# Mutating a nanobody against a tautomerase-like protein

Our target is a bacterial 4-oxalocrotonate tautomerase-like domain-containing protein.

Target sequence: MPYLNARICAPQSPETTNKIADFLTELTAEVLGKKKELTSVAVEYVSANEWFIGGTSLDSQGLATFYLDIKITEGSNTKNQKADYIQKVFAAFESVLGSLNPASYIVIHEVRADSWGYEGATQEFRYIKGKTL

Starting nanobody, numbered sequentially like the target: EVQLVESGGGLVQAGGSLRLSCAASGSIIRDNNMRWYRQAPGKQRELVASIFDDGSIRYVDSVKGRFTISRDNAENTLYLQMNSLKPEDTAVYYCWDNNPIKYWETYWGQGTQVTVSS

Predicted starting complex, target first:
């Protein structure tokens, strides 16, 4: 169900990409209670001379960074779950990428159930369909 | 419970050598990502050396050619051999261990002091 887009500023390798996809899938299931088989993760890399924090390129700072967008259905997770997720995801990125610029953001986008979906159906439709009538 | 105990720090003259040890318990370090960090007074903790799960090794530029990270799987111990020490290397040195499955779980030792006199 959730969609995750991770933008990475760090040396690219298949091993790093696989580790990122793995821990994002695992944490999204463990902390947010989402199904792994429906957790979609896209990882893309940005050159260190094209990413700026505080007006200075990451190339000149010698640090890594990331930006995570995650979309979930509005009202499907508590404040405590979201806080725990943000903490653990940041720790995992730091472990995998090394030294991070502290301005590495995780944004949880809560989307209305009628405004997104998969396999051609809204999340609202899937909620209603799952009810016993 | 994972515990990391650093040792081998001390006072040494510039140009001297020290070997730091990090004895691990509650974790088998063979295939873990492990690192040495250091923190000088009033400065942020900084990465020094890494040994990755595939055995590859990386150093920060300031220590490259002088420091060697290694591990002894039989003794479950991580090492940092520090040669040609400089006053700038003065810091508390920390061992770092990463859960090989849950990458968000990391463990720190208490640190060992290294002091390099000019």
């Amino acid at each position: 169900m959730p969609y995750l887009n991770a933008r990475i500023c760090a040396p690219q390798s298949p091993e790093t990409t696989n580790k990122i996809a793995d821990f994002l899938t695992e944490l999204t299931a463990e902390v947010l209670g989402k199904k792994k088989e429906l957790t979609s993760v896209a990882v893309e890399y940005v050159s260190a001379n094209e990413w700026f924090i505080g007006g200075t390129s990451l190339d000149s700072q010698g640090l890594a960074t990331f930006y995570l967008d995650i979309k979930i259905t509005e009202g499907s997770n508590t404040k405590n779950q979201k806080a725990d997720y943000i903490q653990k995801v940041f720790a995992a990125f730091e472990s995998v990428l090394g030294s991070l610029n502290p301005a590495s953001y995780i944004v949880i986008h809560e989307v209305r159930a009628d405004s997104w979906g998969y396999e051609g159906a809204t999340q609202e439709f899937r909620y209603i369909k799952g009810k016993t009538l | 419970e994972v515990q990391l105990v650093e040792s081998g720090g001390g006072l040494v003259q510039a140009g001297g050598s020290l070997r730091l040890s990090c004895a691990a318990s509650g974790s088998i370090i063979r295939d873990n990502n492990m690192r040495w960090y250091r923190q000088a007074p009033g400065k942020q903790r900084e990465l020094v050396a890494s040994i990755f799960d595939d055995g590859s090794i990386r150093y920060v530029d300031s220590v490259k050619g002088r420091f060697t990270i290694s591990r002894d799987n039989a003794e479950n111990t991580l090492y940092l051999q520090m040669n040609s020490l400089k006053p700038e290397d003065t810091a508390v040195y920390y061992c770092w261990d990463n859960n090989p499955i849950k990458y968000w779980e990391t463990y720190w030792g208490q640190g060992t002091q290294v002091t390099v006199s000019s």

Nothing here comes from a binding experiment; every structure and every effect is a prediction.

Step 1. We begin with Arg35→Gly + Tyr103→Arg in the binder. Arg35, in CDR1, hydrogen-bonds to the backbone of the target's Glu94 and Ser95 and rests against Ser95. Tyr103, in CDR3, lies against the target's Lys19, Phe23, Ala92 and Val96, while its backbone bonds to Ser95. Set against the starting design, our parent, the variant's predicted affinity comes out far behind. No reliable bound arrangement emerges. Glycine cannot supply arginine's hydrogen bonds, and the new arginine brings positive charge toward a largely nonpolar patch and a lysine; either could be responsible.

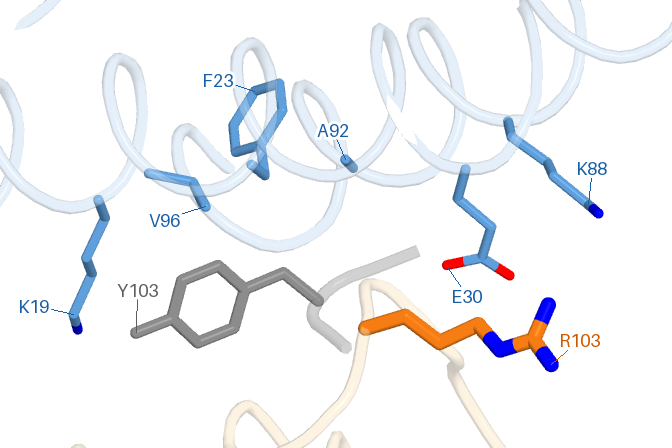
Tyr103→Arg overlaid on the parent's pose near target Lys19, Phe23, Ala92 and Val96, with the old side chain gray, the new one orange and target residues blue. Throughout, dashed lines are the polar contacts of just the one model drawn; the text counts only contacts that most of the models share.

Step 2. Next is Trp96→Gln + Trp104→Val, both in CDR3. Trp96 leans on the target's Ser95, and Trp104 nestles among its helical residues Phe23, Glu26, Leu27, Lys88 and Ala92. The binder is now predicted to bind much less readily, and its placement becomes uncertain. Valine is probably too small to fill the space around Trp104, though the mutations are not tested separately.

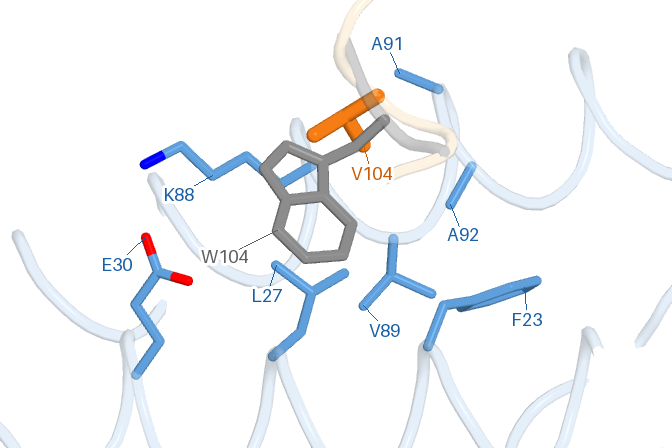
Trp104→Val overlaid on the parent's pose, with target Phe23, Leu27, Lys88 and Ala92.

Step 3. Thr106→Ile changes a CDR3 residue that only grazes the target's Ser95. For this mutation, computed binding is lower, with no dependable pose. Isoleucine trades a hydroxyl for hydrocarbon, which may suit the neighboring serine poorly, but so faint a contact explains little.

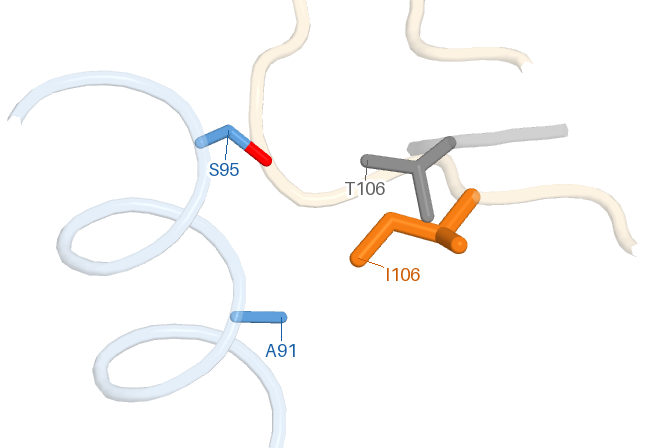
Thr106→Ile beside target Ala91 and Ser95.

Step 4. Now consider Lys102→Tyr + Trp104→Tyr. Lys102, in CDR3, brushes the target's Glu30, while Trp104 occupies the pocket by Phe23 and Leu27. With both in place, predicted binding falls sharply, and the binder finds no convincing position. The pair removes a positive charge near a glutamate and shrinks the pocket's aromatic ring; we cannot divide the blame.

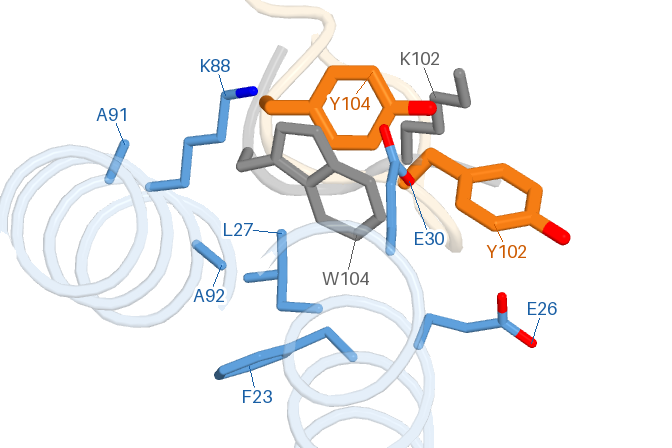
Trp104→Tyr and Lys102→Tyr overlaid on the parent's pose, with target Phe23, Leu27, Glu30 and Lys88.

Step 5. In Asn98→Thr + Trp104→Tyr, the same pocket mutation accompanies a change at CDR3's Asn98, which lightly touches the target's Ser95. This variant is expected to leave the binder far less able to bind. Again the pose is unresolved. Suspicion falls on the mutation shared with step 4, since tyrosine offers less nonpolar surface than tryptophan.

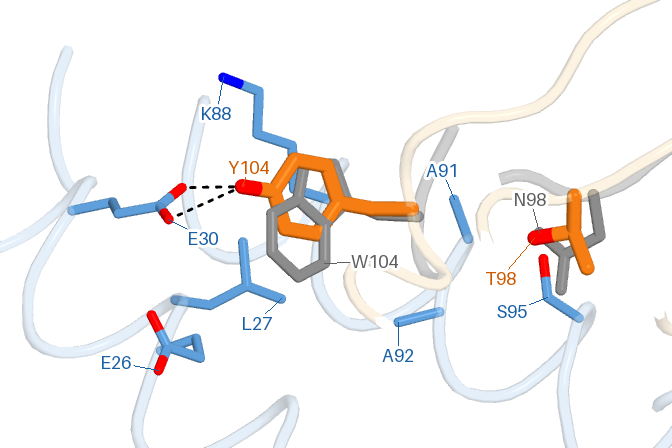
Trp104→Tyr and Asn98→Thr, with target Leu27, Lys88, Ala92 and Ser95.

Step 6. Asn98→Thr + Thr106→Asn alters two residues at the fringe of the target's Ser95. Predicted affinity following these mutations is roughly maintained, and we keep the parent. Thr98 still just skims Ser95, while Asn106 hydrogen-bonds to it, perhaps merely replacing a bond to water. Threonine seems tolerable at 98, which strengthens the case against Tyr104.

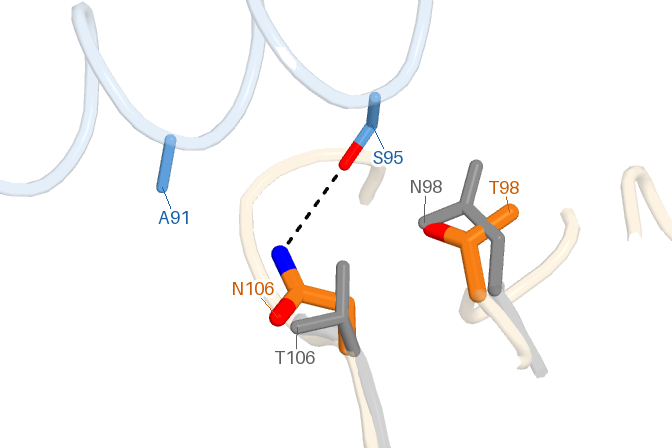
Thr106→Asn and Asn98→Thr beside target Ala91 and Ser95.

Step 7. Tyr103→Ala removes the ring that lies against the target's Lys19, Phe23, Ala92 and Val96. The variant's modelled affinity comes out ahead, and it becomes the parent. Ala103 keeps the contact with Ala92 and the backbone hydrogen bond to Ser95. Lost contacts do not explain a gain; possibly the loop settles more comfortably without the ring.

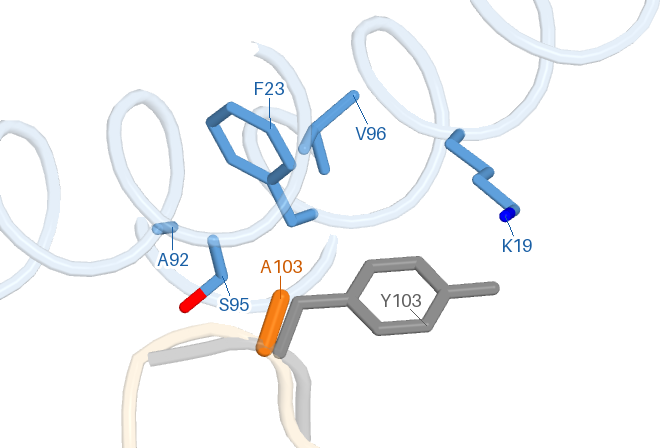
Tyr103→Ala, with target Lys19, Phe23, Ala92, Ser95 and Val96.

Step 8. From that parent we try Arg35→Leu + Ala103→Val. Arg35 bonds to the target's backbone at Glu94 and Ser95, and Ala103 touches Ala92 and bonds to Ser95. The binder is now expected to bind far less readily, with no trustworthy pose. Leucine's side chain cannot donate hydrogen bonds, and valine's branch close to the backbone might crowd the loop. Either would be plausible.

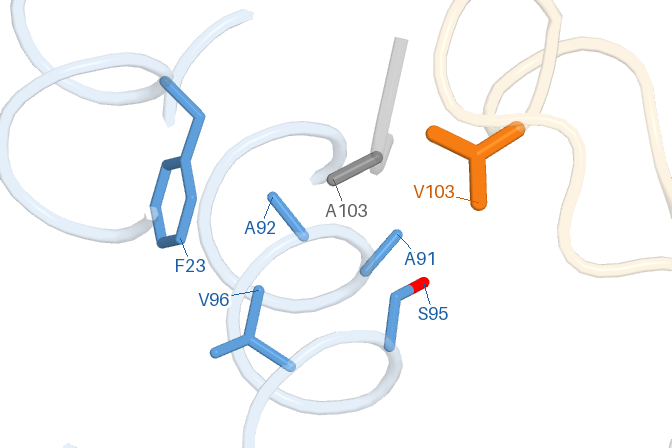
Ala103→Val overlaid on the parent's pose, with target Phe23, Ala92, Ser95 and Val96.

Step 9. Arg35→Lys + Thr106→Val changes that same backbone-binding arginine, along with a threonine in slight contact with the target's Ala91 and Ser95. For this pair, predicted binding is much lower, and the complex is poorly defined. Lysine keeps the charge but lacks arginine's flat, multiple-donor tip. Valine, however, resembles the isoleucine of step 3, so both may contribute.

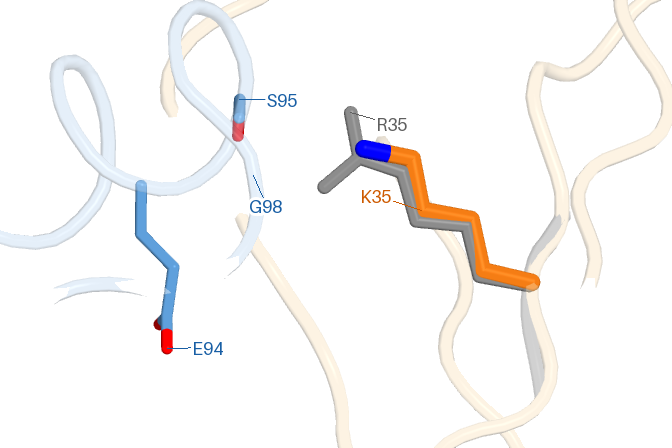
Arg35→Lys overlaid on the parent's pose, with target Glu94, Ser95 and Gly98.

Step 10. We turn to Lys102→Arg + Thr106→Gln. In this parent Lys102 has no lasting contact, and Thr106 grazes the target's Ala91 and Ser95. With these mutations in place, computed binding falls. Yet Arg102 forms a salt bridge with the target's Glu30, and Gln106 hydrogen-bonds to Ser95 and the backbone of Ala91. Elsewhere, framework Gln44 loses its contact with the target's Pro102, and framework Leu47 its backbone bond to Ser99. The binder may shift, paying more at the framework than it gains at CDR3.

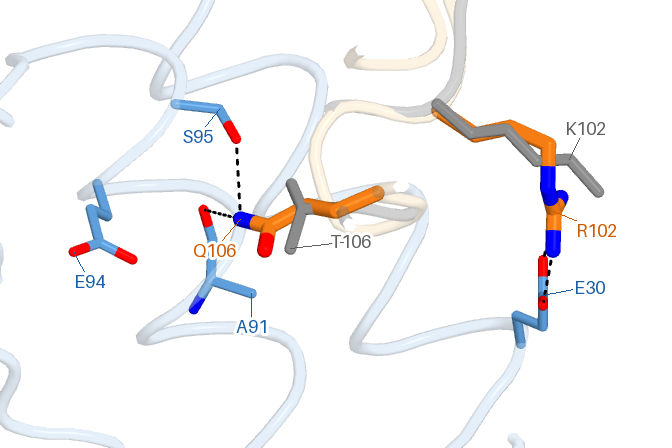
Thr106→Gln and Lys102→Arg, with target Glu30, Ala91 and Ser95.

Step 11. Trp96→His + Ala103→Leu replaces a ring resting on the target's Ser95 and a methyl group touching Ala92. The variant is predicted to leave the binder better able to bind, and it becomes the parent. His96 only brushes Ser95, while Leu103 reaches the target's Lys19 and keeps the backbone bond to Ser95. Framework Arg45 gains a salt bridge to the target's Glu94, as Arg35 gives up its bond to that residue's backbone. Leucine may suit lysine's hydrocarbon stem, or the smaller histidine may let the surfaces resettle; neither is isolated.

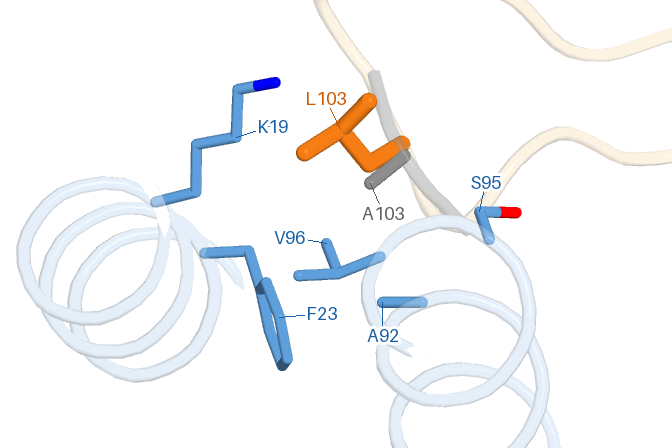
Ala103→Leu, with target Lys19, Phe23, Ala92, Ser95 and Val96.

Step 12. Arg35→His changes, by itself, the residue that lies against the target's Ser95 and bonds to its backbone. Predicted affinity following this mutation decreases relative to the parent. His35 makes no persistent contact, probably because it is too short. Here we have direct support for arginine at this position.

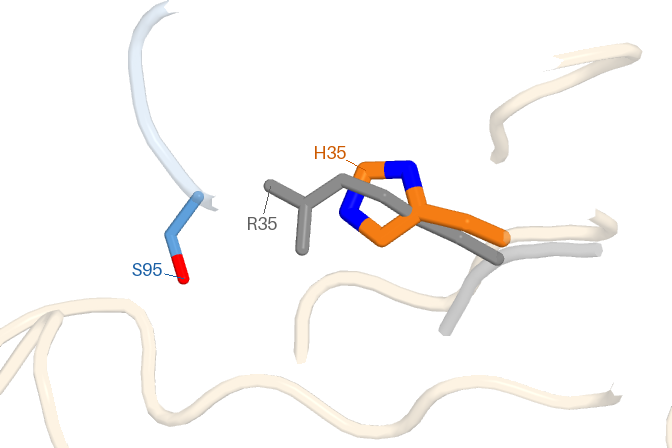
Arg35→His near target Ser95.

Step 13. Arg35→Tyr + Asn98→Phe replaces two residues that, in this parent, both hydrogen-bond to the target's Ser95. The variant's computed affinity comes out far behind, without a credible pose. Bulky rings probably disrupt the polar network around the serine, though their separate effects are unknown.

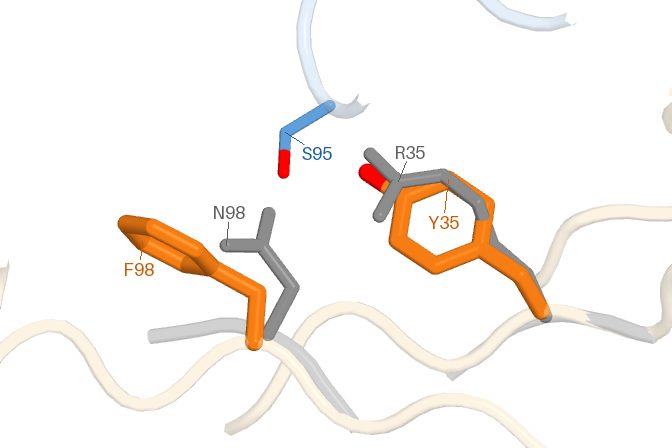
Asn98→Phe and Arg35→Tyr overlaid on the parent's pose at target Ser95.

Step 14. Ile57→Thr + Trp104→Tyr pairs a CDR2 residue that has no regular contact with the tryptophan in the target's helical pocket. The binder is now predicted to bind much less readily. Thr57 also stays off the target. Tyr104 keeps Leu27, Lys88 and Ala92 and hydrogen-bonds to Glu30, but loses Phe23 and Glu26. That lost packing is the likelier cause.

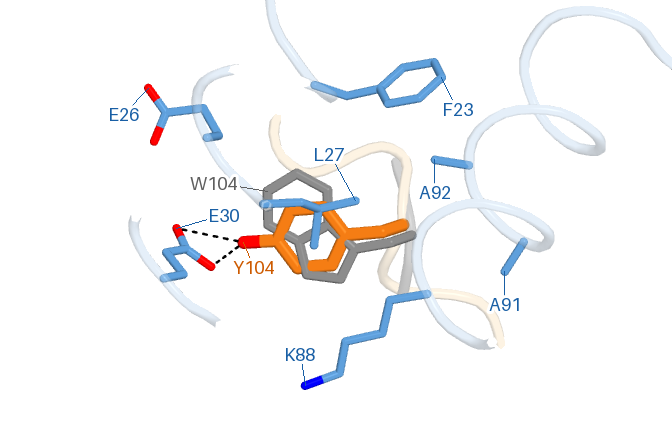
Trp104→Tyr, with target Phe23, Glu26, Leu27, Glu30, Lys88 and Ala92.

Step 15. In Phe52→Glu + Lys102→Arg, CDR2's Phe52 starts with no stable contact, and Lys102 just reaches the target's Glu30. For this pair, modelled binding is higher, giving us a new parent. Glu52 likewise makes no stable contact, while Arg102 forms a salt bridge with Glu30. The bridge is an appealing explanation, but it also formed in step 10, where predicted binding fell, and Glu52 could act indirectly.

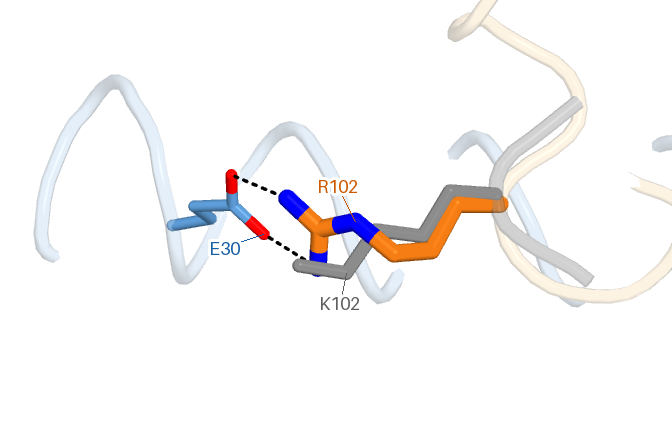
Lys102→Arg beside target Glu30.

Step 16. Trp104→Tyr now comes alone, replacing the ring held among the target's Phe23, Glu26, Leu27, Lys88 and Ala92. With it in place, predicted binding falls steeply, so the parent stays. As before, tyrosine bonds to Glu30 but lets go of Phe23 and Glu26. This mutation suffices for a large loss, presumably because a hydrogen bond cannot make up for an underfilled pocket.

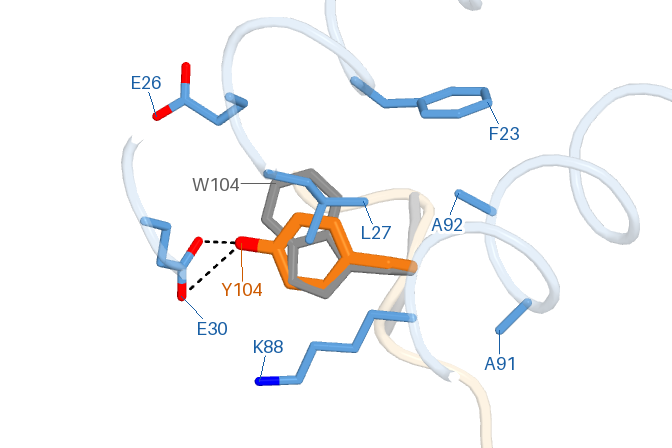
Trp104→Tyr as a single mutation, with target Phe23, Glu26, Leu27, Glu30, Lys88 and Ala92.

The best design is therefore that of step 15, carrying Phe52→Glu + Trp96→His + Lys102→Arg + Tyr103→Leu. It is predicted to bind far better than the start, with moderate confidence in its interface.

Final sequence: EVQLVESGGGLVQAGGSLRLSCAASGSIIRDNNMRWYRQAPGKQRELVASIEDDGSIRYVDSVKGRFTISRDNAENTLYLQMNSLKPEDTAVYYCHDNNPIRLWETYWGQGTQVTVSS

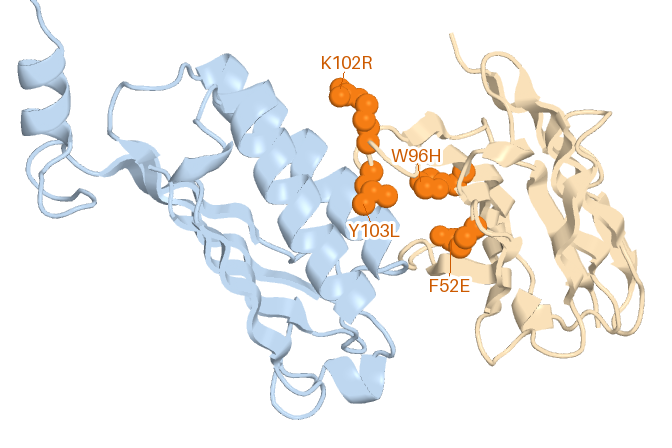
The final complex, with the target pale blue, the binder pale orange and the side chains that differ from the start as orange spheres.

So what does this target want? Above all, the predictions favor tryptophan at binder position 104, filling the pocket of target Phe23, Glu26, Leu27, Lys88 and Ala92, and arginine at 35, reaching the backbone of target Ser95. That serine also takes hydrogen bonds from the binder's Asn98 and the backbone of 103, where the favored designs carry nonpolar alanine or leucine.

Around this core, the best model pairs binder Arg102 with target Glu30 and binder Arg45 with target Glu94, while framework Gln44 and Leu47 hold the target's loop at Gly98, Ser99 and Pro102. His96 and Glu52 belong to favored combinations, but their own value is untested.

The predictions argue against a smaller residue at 104, against replacing Arg35 and, more tentatively, against purely nonpolar side chains at 106. They also caution against adding polar contacts at the expense of pocket packing or the framework's hold.